Side-chain changes in a nanobody against a Staphylococcus helix-turn-helix protein

The target is a helix-turn-helix domain containing protein from Staphylococcus.

Target sequence: MIKNLADFTEEERQKAMERYYILEPYFKKLKSVRGVSESAKVPNRKLYNWISRYKNDGLVGLIDKTRKDRNRIKIEESTIKFVQNEYFSNRGISIASIHRKTKQWCNNNTLSEPSYYQVYNIIK

Starting nanobody, numbered sequentially along the chain: QLQLVESGGGLVQAGGSLRLSCTASGSAYAMGWFRQGPGKEREFVAIINVPLGITYYADSVKGRFTISRDNAKNTLYLQMNSLKSEDTAVYYCAAREDTDDRWDVWGKGTRVTVSS

Computed backbone of the complex, before any changes:
């Protein structure tokens, strides 16, 4: 599905517009990334991330990933079951070990790899 | 935890003006006003980015409402002019503590009623 600004809530659009206006002096060649970082109180890493996303997708790329954060909770059912099985089958196994095994299993099964925090949230 | 306390609501005649205040117990990255009218979902009204003072208004209030902030008092204002019956709602002050946060901090709201 092709997405544009009209497909998002006003709240999602508001945050994207805020990010655009923060970056605008950089796009207009009035400030460096560091200059924007200092005035807007935004870390350099976030600004480079936003610039990259804007370059790739325009204003849509600046939309907050709130819905994608919900997708962290709704990862593939088979991946959830794998994580749970590793936890219950291996007493004392660390979350880091489960995460590593889960990434390998996902890769072998052509599934999206979960983050450490997604694995943590599945186990609690 | 950041706390927000609204004041300034009341009954006002259409065409009139009212100023809402919201005192914050600490700093936030962005602050804003939202409202919920009878039988309606909560909607965005006006937002201000604290470090730069960037403002954003809902189309329905542009030109009539002005958001501002007094840094010394940690107080957010909403000046509402040319009020219409459609502006009748409970108005909520809200805050985001960081650039990536959602609107997680909310006041209890202040009621504004606009009569004909």
């Amino acid at each position: 599905m092709i997405k544009n600004l009209a497909d998002f809530t006003e709240e999602e659009r508001q945050k994207a517009m805020e990010r655009y206006y923060i970056l605008e002096p950089y796009f207009k060649k009035l400030k460096s990334v560091r200059g924007v970082s200092e005035s807007a109180k935004v870390p350099n890493r976030k600004l480079y991330n936003w610039i990259s996303r804007y370059k790739n997708d325009g204003l849509v790329g600046l939309i907050d990933k709130t819905r994608k954060d919900r997708n962290r909770i709704k990862i593939e059912e088979s991946t959830i079951k794998f994580v749970q099985n590793e936890y219950f089958s291996n007493r004392g196994i660390s979350i880091a070990s489960i995460h590593r095994k889960t990434k390998q299993w996902c890769n072998n099964n052509t599934l999206s790899e979960p983050s450490y925090y997604q694995v943590y949230n599945i186990i609690k | 935890q950041l706390q927000l306390v609204e004041s300034g609501g009341g009954l006002v005649q259409a065409g009139g003006s009212l100023r809402l205040s919201c005192t914050a117990s600490g700093s936030a990255y962005a602050m804003g006003w939202f409202r919920q009218g009878p039988g309606k979902e909560r909607e965005f009204v006006a937002i201000i980015n604290v470090p730069l003072g960037i403002t954003y208004y809902a189309d329905s209030v542009k030109g009539r409402f002005t958001i501002s902030r007094d840094n010394a008092k940690n107080t957010l204002y909403l000046q509402m002019n040319s009020l219409k019956s459609e502006d009748t709602a409970v108005y909520y002050c809200a805050a985001r503590e960081d650039t990536d946060d959602r609107w997680d901090v909310w006041g209890k709201g202040t009621r504004v009623t606009v009569s004909s």

All structures and binding effects described here are predicted by computation, and none is measured in a laboratory.

The first design makes the change Ile54→Trp in the nanobody, where Ile54 rests against Tyr21 on a target helix. Predicted affinity rises, and the change is kept. Trp54 covers the target's Met17 and Glu18 as well as Tyr21, and the binder's Leu52 now reaches Tyr21 too. The broad indole ring probably helps by spanning neighboring turns of the helix.

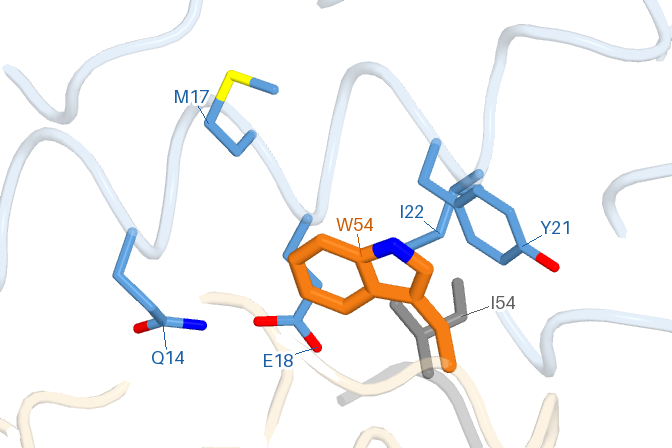
Ile54→Trp, with the old side chain in gray, the new one in orange, and target residues including Met17, Glu18 and Tyr21 in blue. The close-ups each come from a single predicted structure, whose polar contacts are dashed; the description keeps to bonds found in a majority of the models.

Asp101→Ser alters a binder residue whose backbone hydrogen-bonds to the target's Lys15. The design ranks about level with the best design so far, so Asp101 stays. Serine makes the same bond, which needs no particular side chain, while a few contacts elsewhere lapse, including a salt bridge from the binder's Arg42 to the target's Glu11.

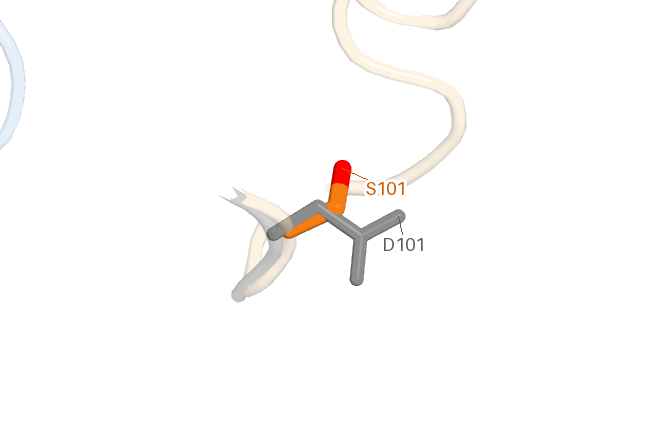
Asp101→Ser, with no target residue near enough to be drawn.

Trp54→Leu puts a smaller hydrophobic group in place of the ring lying over the target's Met17, Glu18 and Tyr21. This design ranks lower. Leucine reaches only Tyr21, as isoleucine did, which suggests that hydrophobicity is not enough without breadth.

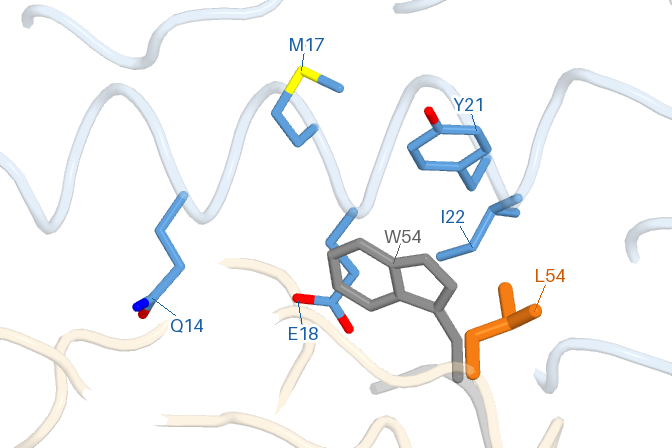
Trp54→Leu beside the target's Met17, Glu18 and Tyr21.

Leu52→Ile moves the branch point of a side chain that touches the target's Tyr21, Ile22, Ser39 and Ala40. The result outperforms the best design so far in silico, and Ile52 is carried forward with Trp54. Isoleucine touches only Ile22 and Ala40, and the binder's Thr99 leaves the target's Trp50, so the contacts do not explain the gain. One possibility is that a beta-branched residue steadies the binder loop.

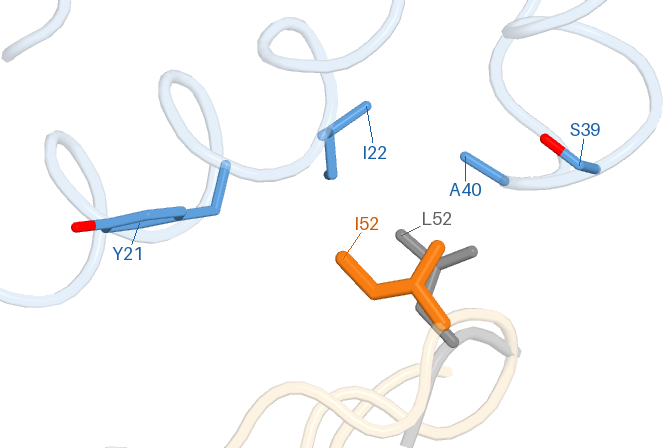
Leu52→Ile among the target's Tyr21, Ile22, Ser39 and Ala40.

The binder's Asn49 lies against the target's Glu18 and hydrogen-bonds to it. With Asn49→Met, predicted affinity falls sharply. The complex cannot be modelled reliably, so the new contacts are unknown. Methionine's side chain cannot donate a hydrogen bond to a carboxylate, which may account for the loss.

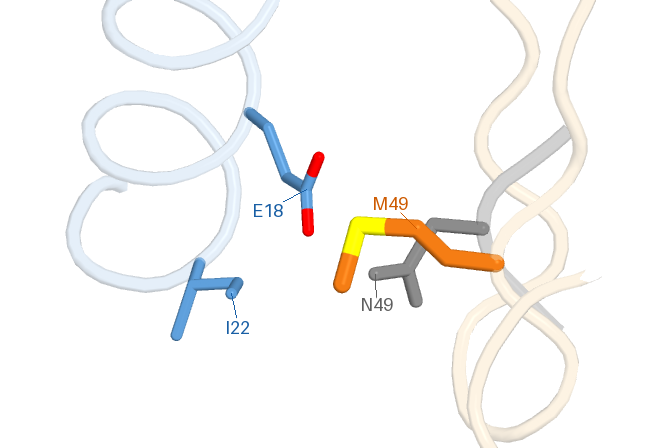
Asn49→Met near the target's Glu18 and Ile22.

Glu97→Leu removes a charge from a binder position that has no lasting contact with the target. The predicted effect is neutral, and the change is not kept. Leucine also finds no steady partner, so this side chain seems to contribute little to the interface.

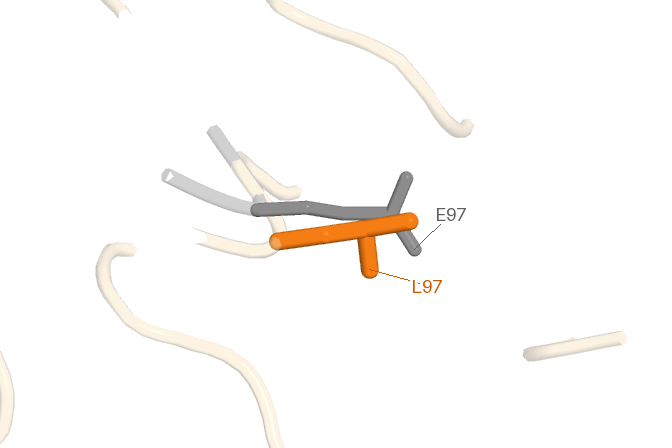
Glu97→Leu, with no target residue within drawing distance.

Asp101→Ser is next made in the design carrying Ile52, where Asp101 only grazes the target's Lys15. It ranks higher, and Ser101 joins the best design so far. The serine backbone hydrogen-bonds to Lys15, and the binder's Ile52 meets the target's Tyr21. The binder's Thr99 returns to the target's Trp50 while giving up its hydrogen bond to Lys46. Serine may help here because it restores a backbone bond that was still intact when the same change was made earlier.

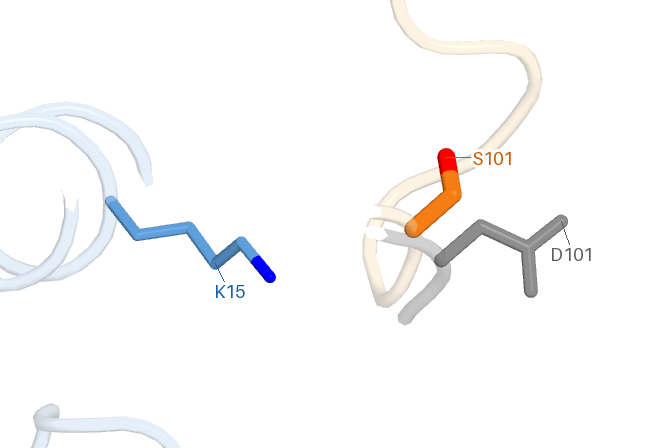
Asp101→Ser next to the target's Lys15.

Trp54→Asn offers a small polar amide to the target's Met17, Glu18 and Tyr21 in place of the indole. The predicted effect is strongly negative. Asn54 hardly reaches Tyr21, and the binder's Ile52 loses that contact. The binder's Tyr56 picks up Glu18 and Tyr21, but apparently cannot make up for the missing ring.

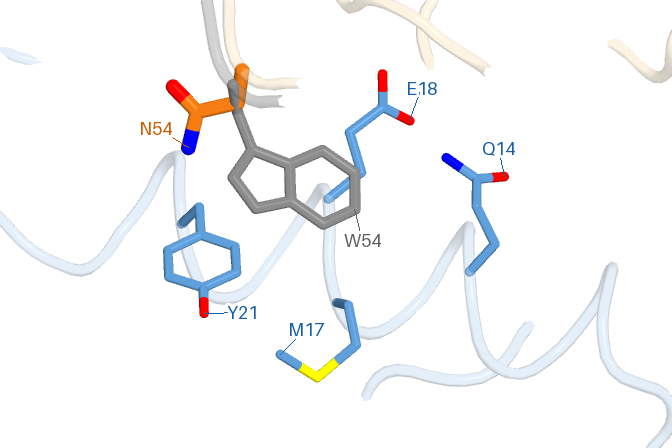
Trp54→Asn facing the target's Gln14, Met17, Glu18 and Tyr21.

Thr99→Gly deletes the binder side chain that leans on the target's Trp50. The design ranks worse. Glycine merely brushes the target's Lys15 and Arg19, and the likely costs are the lost packing and a more flexible loop.

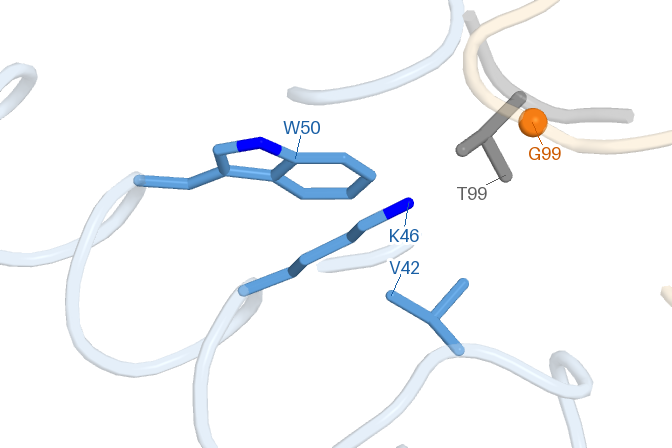
Thr99→Gly with the target's Val42, Lys46 and Trp50.

Trp54→Leu is now made alongside Ile52 and Ser101, again replacing the ring over the target's Met17, Glu18 and Tyr21. It underperforms in silico by a wide margin. Leucine keeps only Tyr21, from which the binder's Ile52 withdraws. The other retained changes do not appear to lessen the need for the ring.

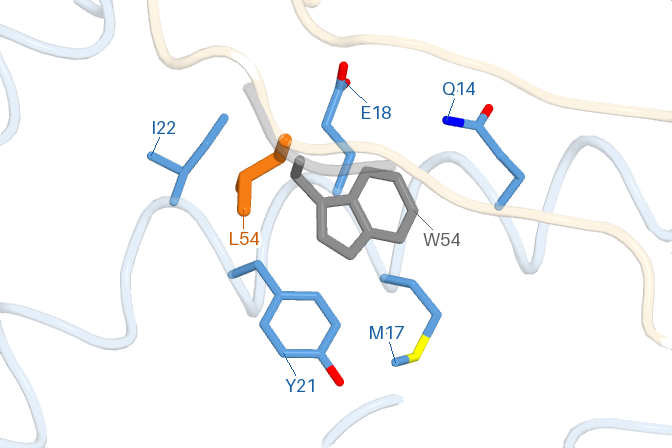
Trp54→Leu alongside the target's Met17, Glu18, Tyr21 and Ile22.

The binder's Trp103 sits against the target's Glu11, and Trp103→Arg exchanges it for a positively charged residue. Predicted affinity falls steeply. Arginine forms no stable contact, despite being opposite in charge to Glu11. Other binder residues pick up Glu10 and Glu11, but Ile52, Tyr56 and Thr99 part from the target's Tyr21, Met17 and Trp50, respectively. Such scattered losses suggest that Trp103 helps seat the whole nanobody.

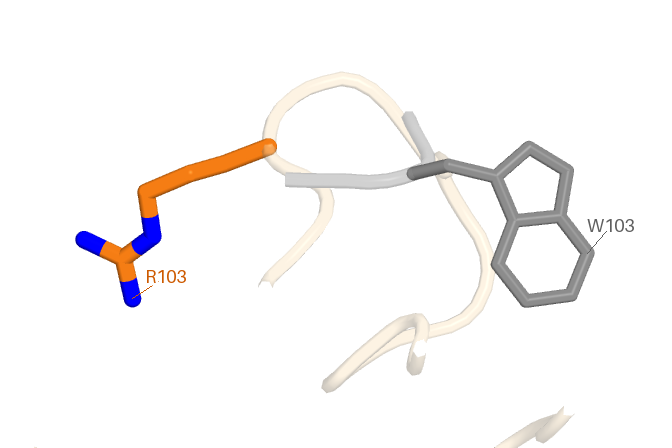
Trp103→Arg, with the old binder laid onto the new pose and no target residue close enough to be drawn.

Ile52→Met places a longer, unbranched chain where isoleucine touches the target's Tyr21, Ile22 and Ala40. The design ranks far lower. Methionine keeps Tyr21 and Ala40 but trades Ile22 for Ser39. Both leucine and isoleucine reach Ile22, so losing it may matter, as may the cost of ordering a flexible chain.

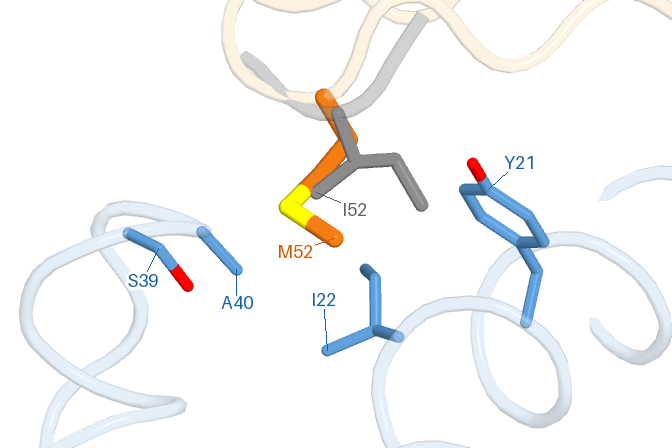
Ile52→Met amid the target's Tyr21, Ile22, Ser39 and Ala40.

Trp54→Arg brings a long, charged side chain to the target patch of Met17, Glu18 and Tyr21 that tryptophan covers. This design ranks far worse than the best design so far. Arginine touches only Tyr21 and makes no salt bridge with Glu18. The nanobody also shifts on the target, and its Trp103 leaves Glu11. Length and charge seem to be poor substitutes for a wide aromatic face.

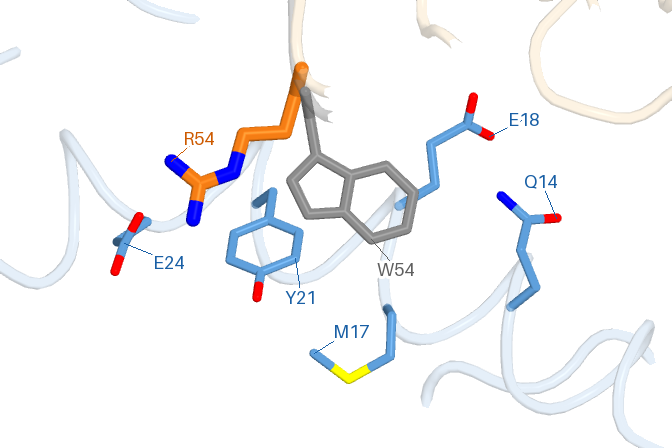
Trp54→Arg near the target's Met17, Glu18, Tyr21 and Glu24.

Arg102→Val shortens a binder residue that only skims the target's Glu11 and Lys15. The predicted effect is negative. Valine retains a faint contact with Lys15, and the binder's Ile52 loses the target's Tyr21. Such light contacts leave the cause unclear, though arginine may offer some longer-range attraction to Glu11.

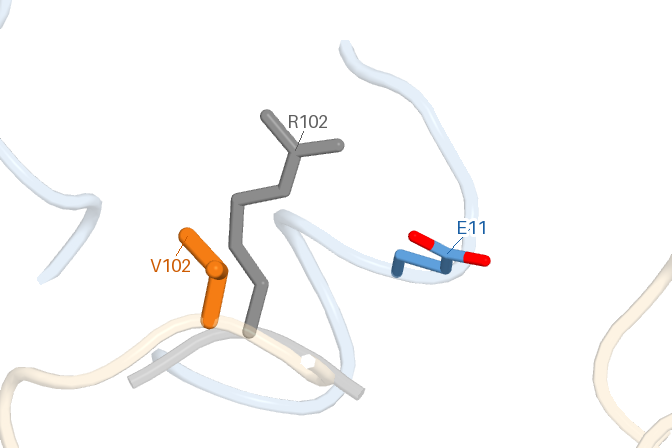
Arg102→Val with the target's Glu11.

Asn49→Tyr swaps the amide that hydrogen-bonds to the target's Glu18 for a bulky phenol. A large fall in predicted affinity follows. Tyrosine touches Glu18, Ile22 and Ala40 and bonds to the Ala40 backbone, but the hydrogen bond to Glu18 is gone. The binder's Tyr29 also loses its own bond to Ala40, and Ile52 and Trp103 lose packing. As with methionine, a larger residue seems unable to replace the short link to Glu18.

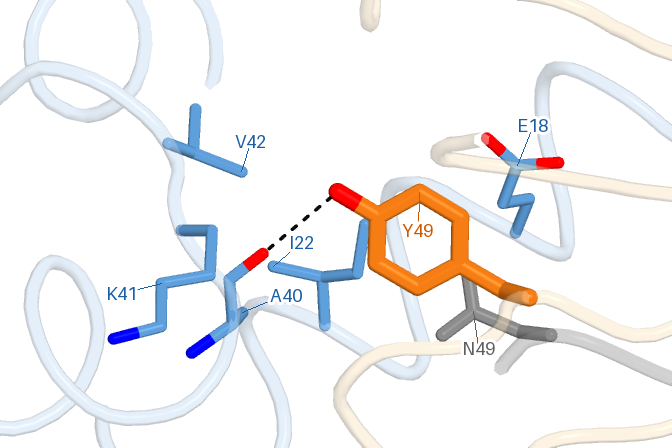
Asn49→Tyr among the target's Glu18, Ile22, Ala40 and Lys41.

Arg96→Lys preserves the charge of a binder residue that forms a salt bridge with the target's Glu18 and lies along Lys15, despite their like charges. The design underperforms in silico. Lysine keeps the salt bridge but not the packing against Lys15. The binder's Ser101 also loses its bond to Lys15, and Asn49 its packing against Glu18. Arginine's flat guanidinium group probably supports this cluster through shape as well as charge.

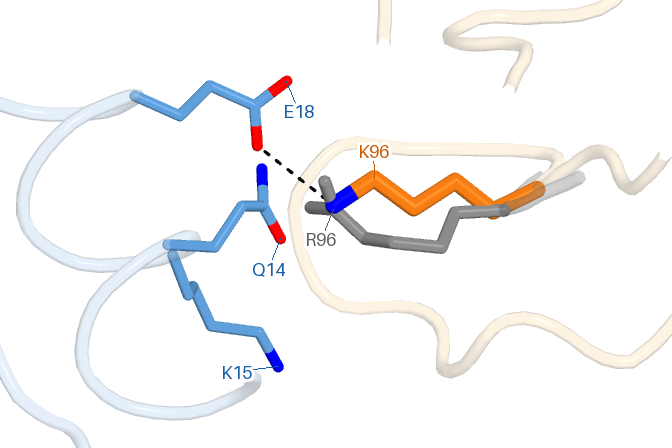
Arg96→Lys beside the target's Gln14, Lys15 and Glu18.

The best design overall combines Ile54→Trp, Leu52→Ile and Asp101→Ser. It ranks far better than the starting nanobody, and its interface is predicted with confidence.

Final sequence: QLQLVESGGGLVQAGGSLRLSCTASGSAYAMGWFRQGPGKEREFVAIINVPIGWTYYADSVKGRFTISRDNAKNTLYLQMNSLKSEDTAVYYCAAREDTDSRWDVWGKGTRVTVSS

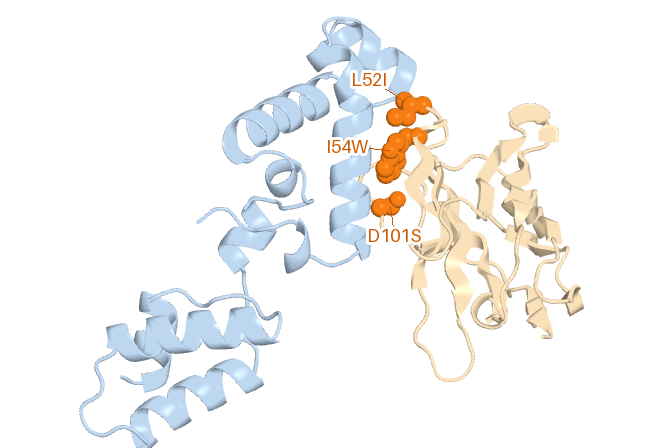
The whole final complex, with the target in pale blue, the binder in pale orange, and the side chains that differ from the start as orange spheres.

Against this target, the predictions favor a binder that fits closely along the helical surface from Glu10 to Ile22 and reaches across to Ala40, Lys46 and Trp50. Binder position 54 does best with a broad tryptophan ring over the target's Met17, Glu18 and Tyr21, and position 52 with a compact, branched isoleucine against Ile22 and Ala40. The target's Glu18 is best met by a small hydrogen-bond donor, Asn49, together with Arg96. The predictions also favor the binder's Trp103 against Glu11, Thr99 against Trp50, arginine at 102 and, once Ile52 is present, serine at 101.

Other modelled contacts come from binder residues that are never varied, so their preferences are untested. Phe44, Ile47 and Tyr56 gather around the target's Gln14, Tyr29 and Pro51 meet Ala40, and Asp100 forms salt bridges with Arg19 and Lys46.

The changes to avoid, by these predictions, are a smaller or charged residue at 54, a bulkier one at 49, methionine at 52, glycine at 99, valine at 102 and even lysine at 96. Trading an interface tryptophan for arginine lowers predicted affinity greatly at both 54 and 103, even though a target glutamate lies beside each.